User: How can a nanobody grip a site that mixes backbone groups needing hydrogen-bond partners with nonpolar and charged side chains? The target is an RNA-binding S4 domain-containing protein.

Target: MTSFKINSEYIELIKLLKACGVAENGGHAQAMVDAGDIRVNGEIEKRKRAKLKPGDKVETPQGSITIE

Starting nanobody: QVQLQESGGGLVQAGGSLRLSCTTSGFTSSIKAISWFRQAPGEEREFVGAINWKGEYSYYADSVKGRFTISRDNAKNTFYLQMNSLKTEDTAVYYCAAAKREGLMRTGPENYDYWGQGTQVTVSS

A model of the two together, with the target as the first chain:
Amino acid sequence: MTSFKINSEYIELIKLLKACGVAENGGHAQAMVDAGDIRVNGEIEKRKRAKLKPGDKVETPQGSITIE
Amino acid sequence: QVQLQESGGGLVQAGGSLRLSCTTSGFTSSIKAISWFRQAPGEEREFVGAINWKGEYSYYADSVKGRFTISRDNAKNTFYLQMNSLKTEDTAVYYCAAAKREGLMRTGPENYDYWGQGTQVTVSS
């Protein structure tokens, strides 16, 4: 399990995917979310601006990320 | 053209703390991420951690998580590696590196465009 630390109350899902490098850019990140490739806390997440907070777990095709 | 200069290395007892600095200069507008790597004798460079240029988020190797923290100076030209609870296996030359793209979990050295000369950290038992 891989941890990604944020210095704010939340990070938007699209920003997380770009910031960690799972997505090459915003368009790639949006396409992944639209395709149902991303789960947050076990559920498929289709909201590209979903607010992720410390403790949330994000599953991607490249691996799982825990927000800290 | 970007220059990186590490400082702050030295000899420290196990359990101790040390803060490394990475001063950036030159045309830094293209830089998106700063990272620290380390290299022990006979080993390849190992990713330690990274922070985006604005200091908003960071990512650390498992071997240092909870003990090491990367931060950005408010003056915006220096990044720090705060190393706590040091262990003898932390002994290495520490390098600061800069990348022109984000993607902090892309941890291979090939993802980084600019490198400092390194600073030695030695942790004695």

Expert: It begins by pairing backbone with backbone. The binder's CDR2 loop bonds to target Lys5 and Asn7, and its CDR3 loop to target Ala19 and Cys20, with side-chain packing and salt bridges alongside. Numbering is sequential along each chain, not an antibody scheme. All structures and binding effects here are computed, not measured. Each mutant is made from the reference, the best design so far, and compared with it.

User: What do E56N and G103R do?

Expert: They are expected to reduce affinity greatly. In the reference, binder Glu56 and Gly103 bond to the backbones of target Asn7 and Ala19, respectively. The mutant has no reliable placement. Arginine may crowd a spot that suits glycine, but the mutations are not separated.

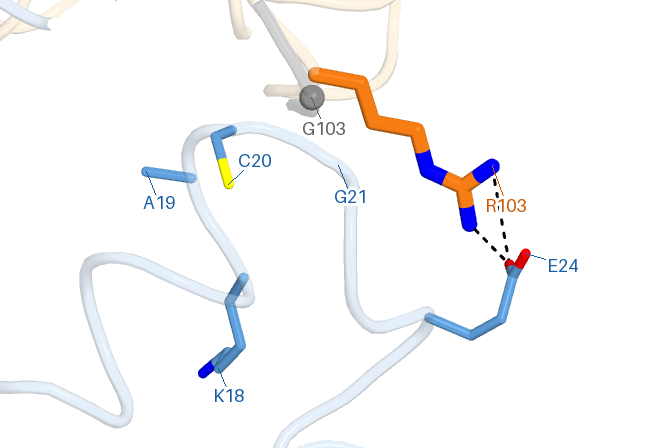
G103R near target Ala19, Cys20 and Glu24, with the old residue gray, the new one orange and target residues blue. Throughout, dashed lines are the polar contacts of just the one model drawn; the discussion ignores those that don't recur across predictions.

User: And S58W with Y59T?

Expert: This pair is expected to enhance affinity greatly and becomes the reference. Binder Trp58 keeps serine's backbone bond to target Lys5 and adds packing against Lys5, Ile6 and Asn7, plausibly thanks to its broad ring. Binder Thr59 only grazes target Thr2 and Ser3, where tyrosine packs, while binder Tyr57 gains contact with target Lys15.

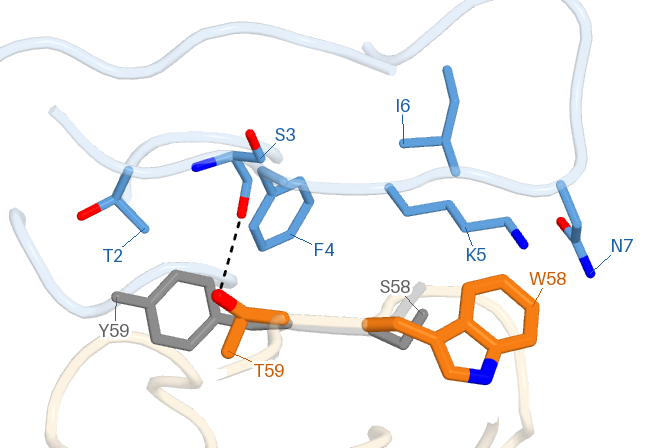
S58W and Y59T beside target Thr2 through Asn7.

User: What about W58S and M105L?

Expert: A large reduction in affinity is expected. Binder Ser58 keeps the backbone bond but loses tryptophan's packing. Binder Leu105 retains methionine's contacts with target Thr2, Cys20 and Ile65, so the missing ring is the likelier cause.

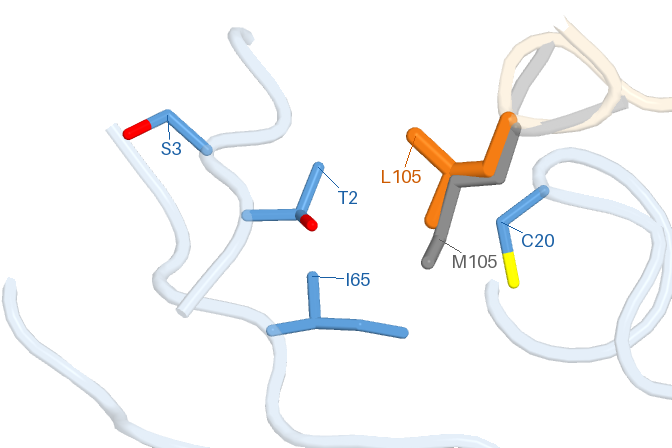
M105L near target Thr2, Cys20 and Ile65.

User: How does L104Y fare?

Expert: It is expected to reduce affinity sharply. Binder Leu104 rests against target Phe4 and bonds to the backbone of Ala19, whereas tyrosine holds no lasting contact. The neighboring bond from binder Met105 to target Cys20 also disappears, suggesting that the ring displaces the loop.

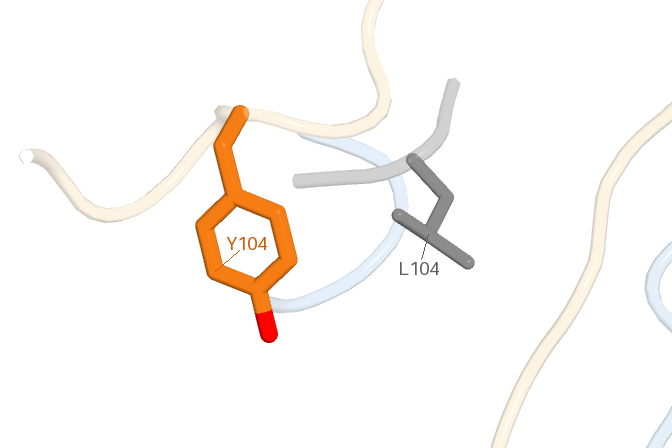
L104Y with the old binder overlaid on the new pose, and no target residue close enough to draw.

User: Y57V with G103D?

Expert: Predicted affinity falls steeply, and no dependable pose emerges. In the reference, binder Tyr57 touches target Phe4, Ile6, Ile11, Lys15 and Ala19. Valine may be too short to span that patch, or aspartate may disturb binder Gly103's backbone bond to target Ala19.

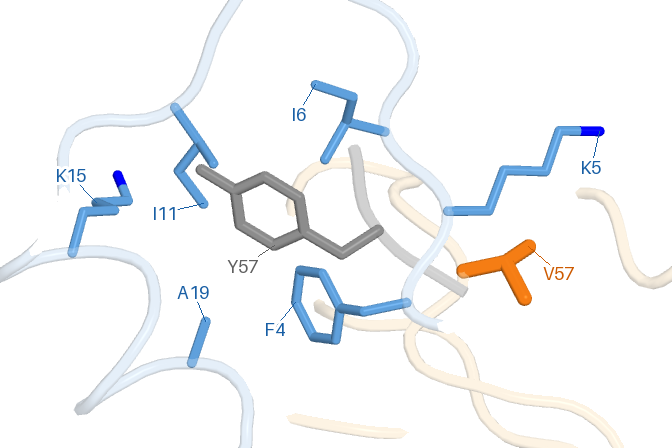
Y57V overlaid on the earlier pose, near target Phe4, Ile6 and Ala19.

User: And L104R?

Expert: This is expected to reduce affinity greatly, leaving the binding mode uncertain. A long, charged side chain probably suits target Phe4 poorly compared with leucine's compact hydrocarbon.

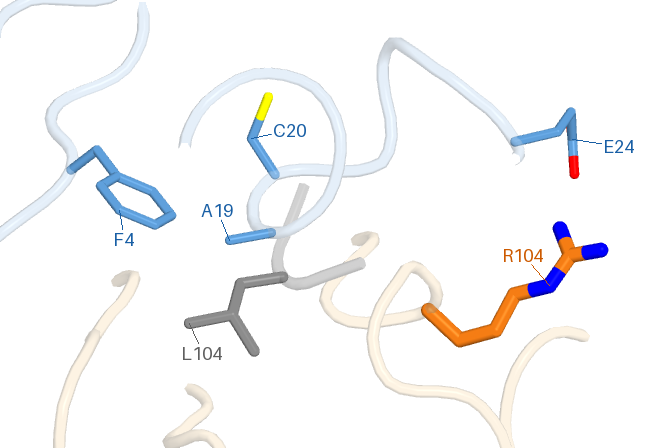
L104R overlaid on the earlier pose, near target Phe4, Ala19 and Cys20.

User: What happens with G55A and E102K?

Expert: They are expected to enhance affinity, and both enter the reference. Binder Ala55 keeps glycine's backbone bond to target Asn7. Binder Lys102 merely brushes target Lys18, whereas glutamate packs against Ala19, and binder Gly103 loses its bond to target Ala19. These contacts do not explain the gain.

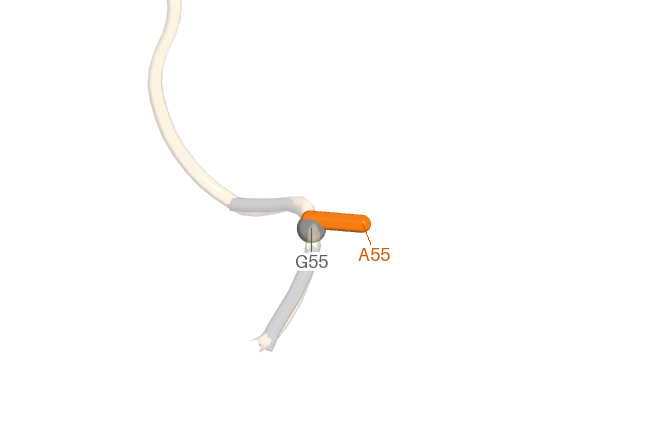
G55A, with no target residue close enough to draw.

User: A55G with W58S?

Expert: Expected affinity is much reduced. Binder Gly55 scarcely reaches target Asn7, and binder Ser58 gives up the packing on target Lys5, Ile6 and Asn7. A new hydrogen bond from binder Tyr57 to target Lys15 apparently cannot compensate.

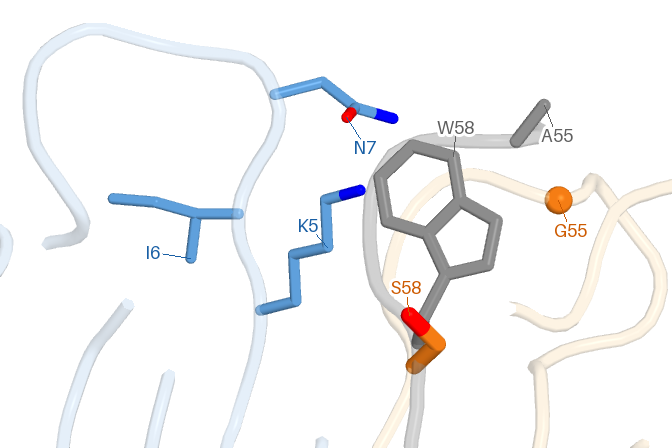
W58S and A55G near target Lys5, Ile6 and Asn7.

User: How about Y57D and W58A?

Expert: Together they are expected to reduce affinity severely, and the complex cannot be modelled with confidence. They remove one ring from the patch around target Phe4 and another from Lys5 through Asn7. Either loss could contribute.

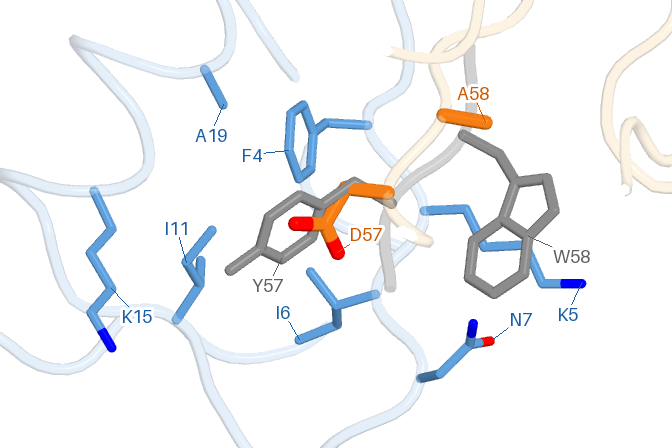
Y57D and W58A with target Phe4 through Asn7 and Ala19.

User: And W58D alone?

Expert: It is expected to reduce affinity greatly. Binder Asp58 still bonds to and touches target Lys5, but no longer covers Ile6 or Asn7. This single mutation suggests that tryptophan's packing matters well beyond the backbone bond.

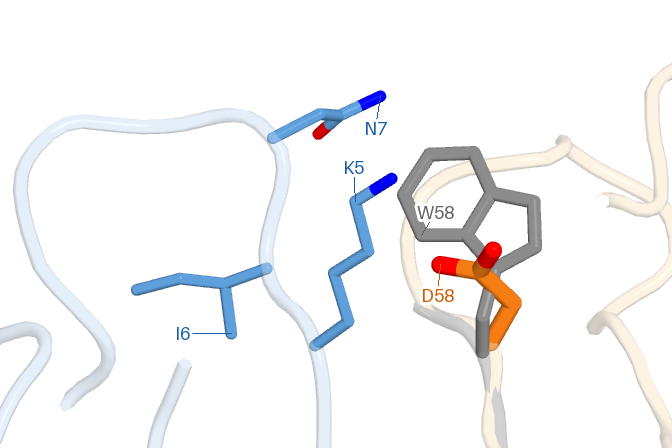
W58D beside target Lys5, Ile6 and Asn7.

User: What does L104I do?

Expert: It is expected to enhance affinity and is carried forward. Like leucine, binder Ile104 touches target Phe4 and bonds to Ala19. Elsewhere, binder Phe47 and Asp62 gain contacts with target Met1, and binder Thr59 replaces Lys65 in hydrogen bonding to target Ser3, though some CDR2 packing is lost. Branching nearer the backbone may shift how the binder sits.

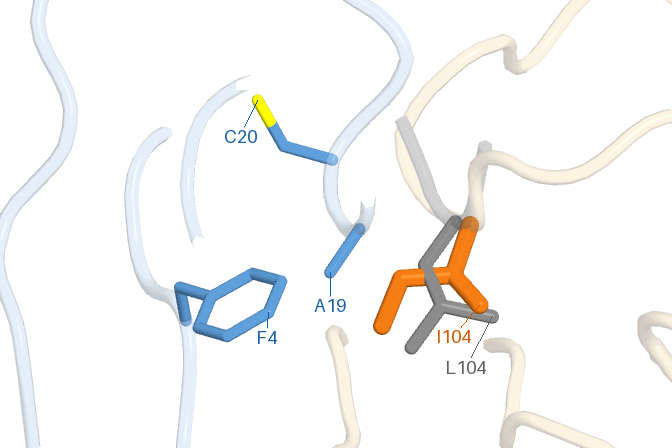
L104I near target Phe4, Ala19 and Cys20.

User: Y57F with W58Q?

Expert: Reduced affinity is expected. Binder Phe57 adds target Ile6, Ile11 and Lys15 to tyrosine's contacts with Phe4 and Ala19. Binder Gln58 trades tryptophan's packing for a hydrogen bond to target Asn7. That trade probably costs most, although binder Arg106 also loses its salt bridge to target Glu24.

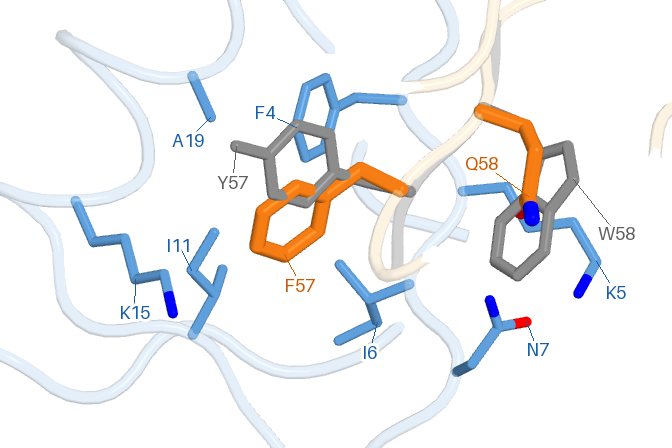
Y57F and W58Q near target Phe4 through Asn7, Ile11 and Lys15.

User: What about T59V and R106F?

Expert: They are expected to reduce affinity sharply. Binder Val59 touches target Phe4 instead of Met1 and lacks the hydroxyl that bonds to Ser3. Binder Phe106 still meets target Gly21, but both salt bridges to target Glu24, from binder Arg101 and Arg106, vanish. Either polar loss may matter.

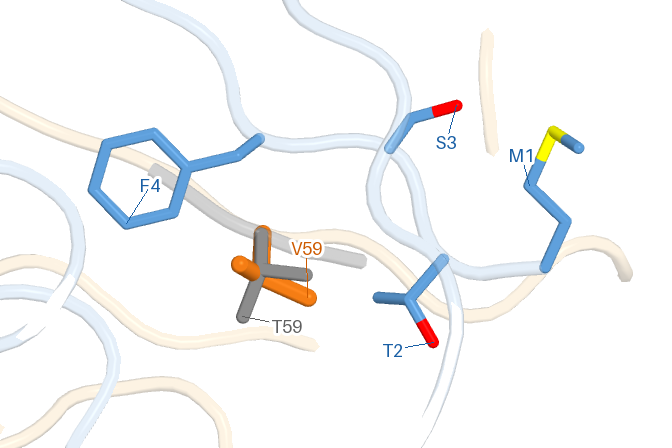
T59V beside target Met1 through Phe4.

User: And T59M with M105Q?

Expert: A large drop in affinity is predicted. Binder Met59 touches target Thr2 but forfeits the Ser3 bond. Binder Gln105 keeps target Cys20 and Ile65 while losing Met1, Thr2 and Phe4, and two bonds from CDR2 to target Asn7 disappear. An amide may suit this largely nonpolar patch poorly, though its effect is not isolated.

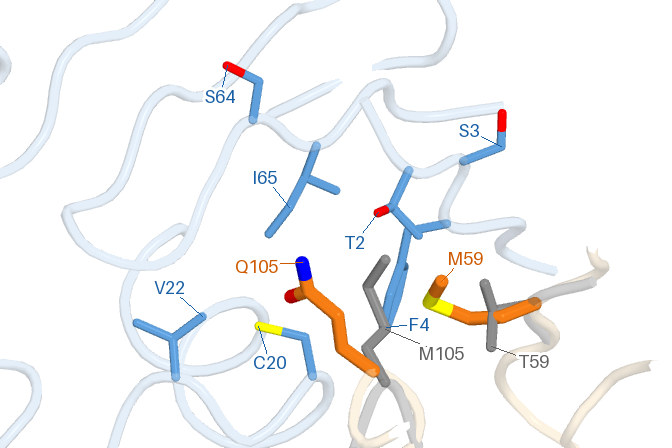
M105Q and T59M near target Thr2, Phe4, Cys20 and Ile65.

User: Y57Q with M105T?

Expert: This mutant is expected to reduce affinity greatly and has no trustworthy pose. Binder Tyr57 and Met105 both lie against target Phe4 in the reference, so smaller polar replacements plausibly strip packing from the same region.

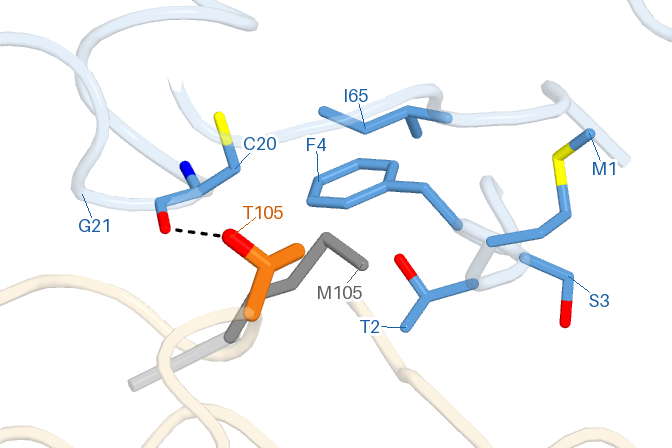
M105T with target Met1, Phe4, Cys20 and Ile65.

User: How do R101A and T107G fare?

Expert: Affinity is expected to stay about the same, so the reference stands. Binder Ala101 and Arg106 make no salt bridge to target Glu24, and binder Gly107 only skims target Met1, where threonine packs. Binder Tyr57 regains target Ile6. The lost bridges therefore seem dispensable here, or are offset.

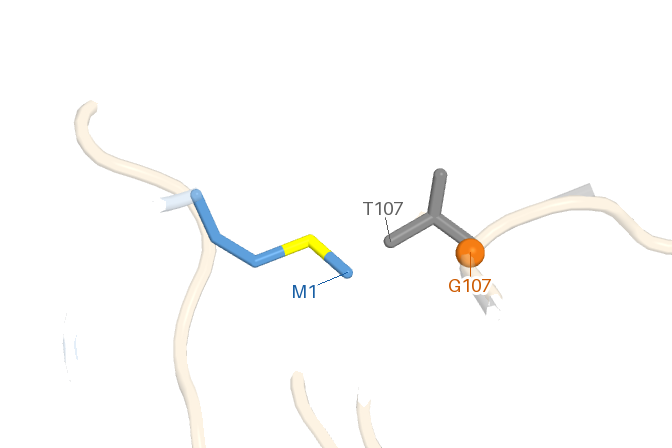
T107G beside target Met1.

User: Which design is best overall?

Expert: It carries G55A, S58W, Y59T, E102K and L104I, which together are expected to enhance affinity greatly over the start. Its interface is modelled with confidence.

Final nanobody: QVQLQESGGGLVQAGGSLRLSCTTSGFTSSIKAISWFRQAPGEEREFVGAINWKAEYWTYADSVKGRFTISRDNAKNTFYLQMNSLKTEDTAVYYCAAAKRKGIMRTGPENYDYWGQGTQVTVSS

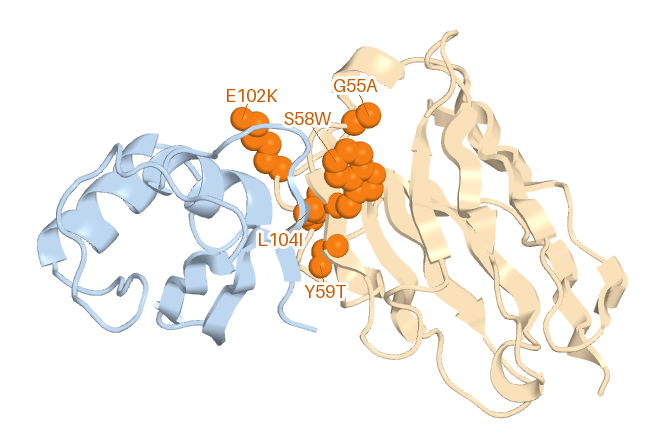
The final complex, with the target pale blue, the binder pale orange and side chains that differ from the start as orange spheres.

User: What does this target want from a binder?

Expert: The predictions favor backbone pairing with target Lys5, Asn7, Ala19 and Cys20, surrounded by close packing. On the binder, the clearest preferences are tryptophan at 58, covering target Lys5 through Asn7, and a branched aliphatic residue at 104 against target Phe4, with isoleucine ahead of leucine. Paired mutations suggest, less firmly, an aromatic ring at 57, threonine at 59, glycine at 103 and a nonpolar chain such as methionine at 105. Salt bridges to target Glu24 appear secondary.

The predictions disfavor small or polar residues at binder position 58 and tyrosine or arginine at 104. More tentatively, they argue against losing the ring at 57, adding a charged side chain at 103 or making 105 polar.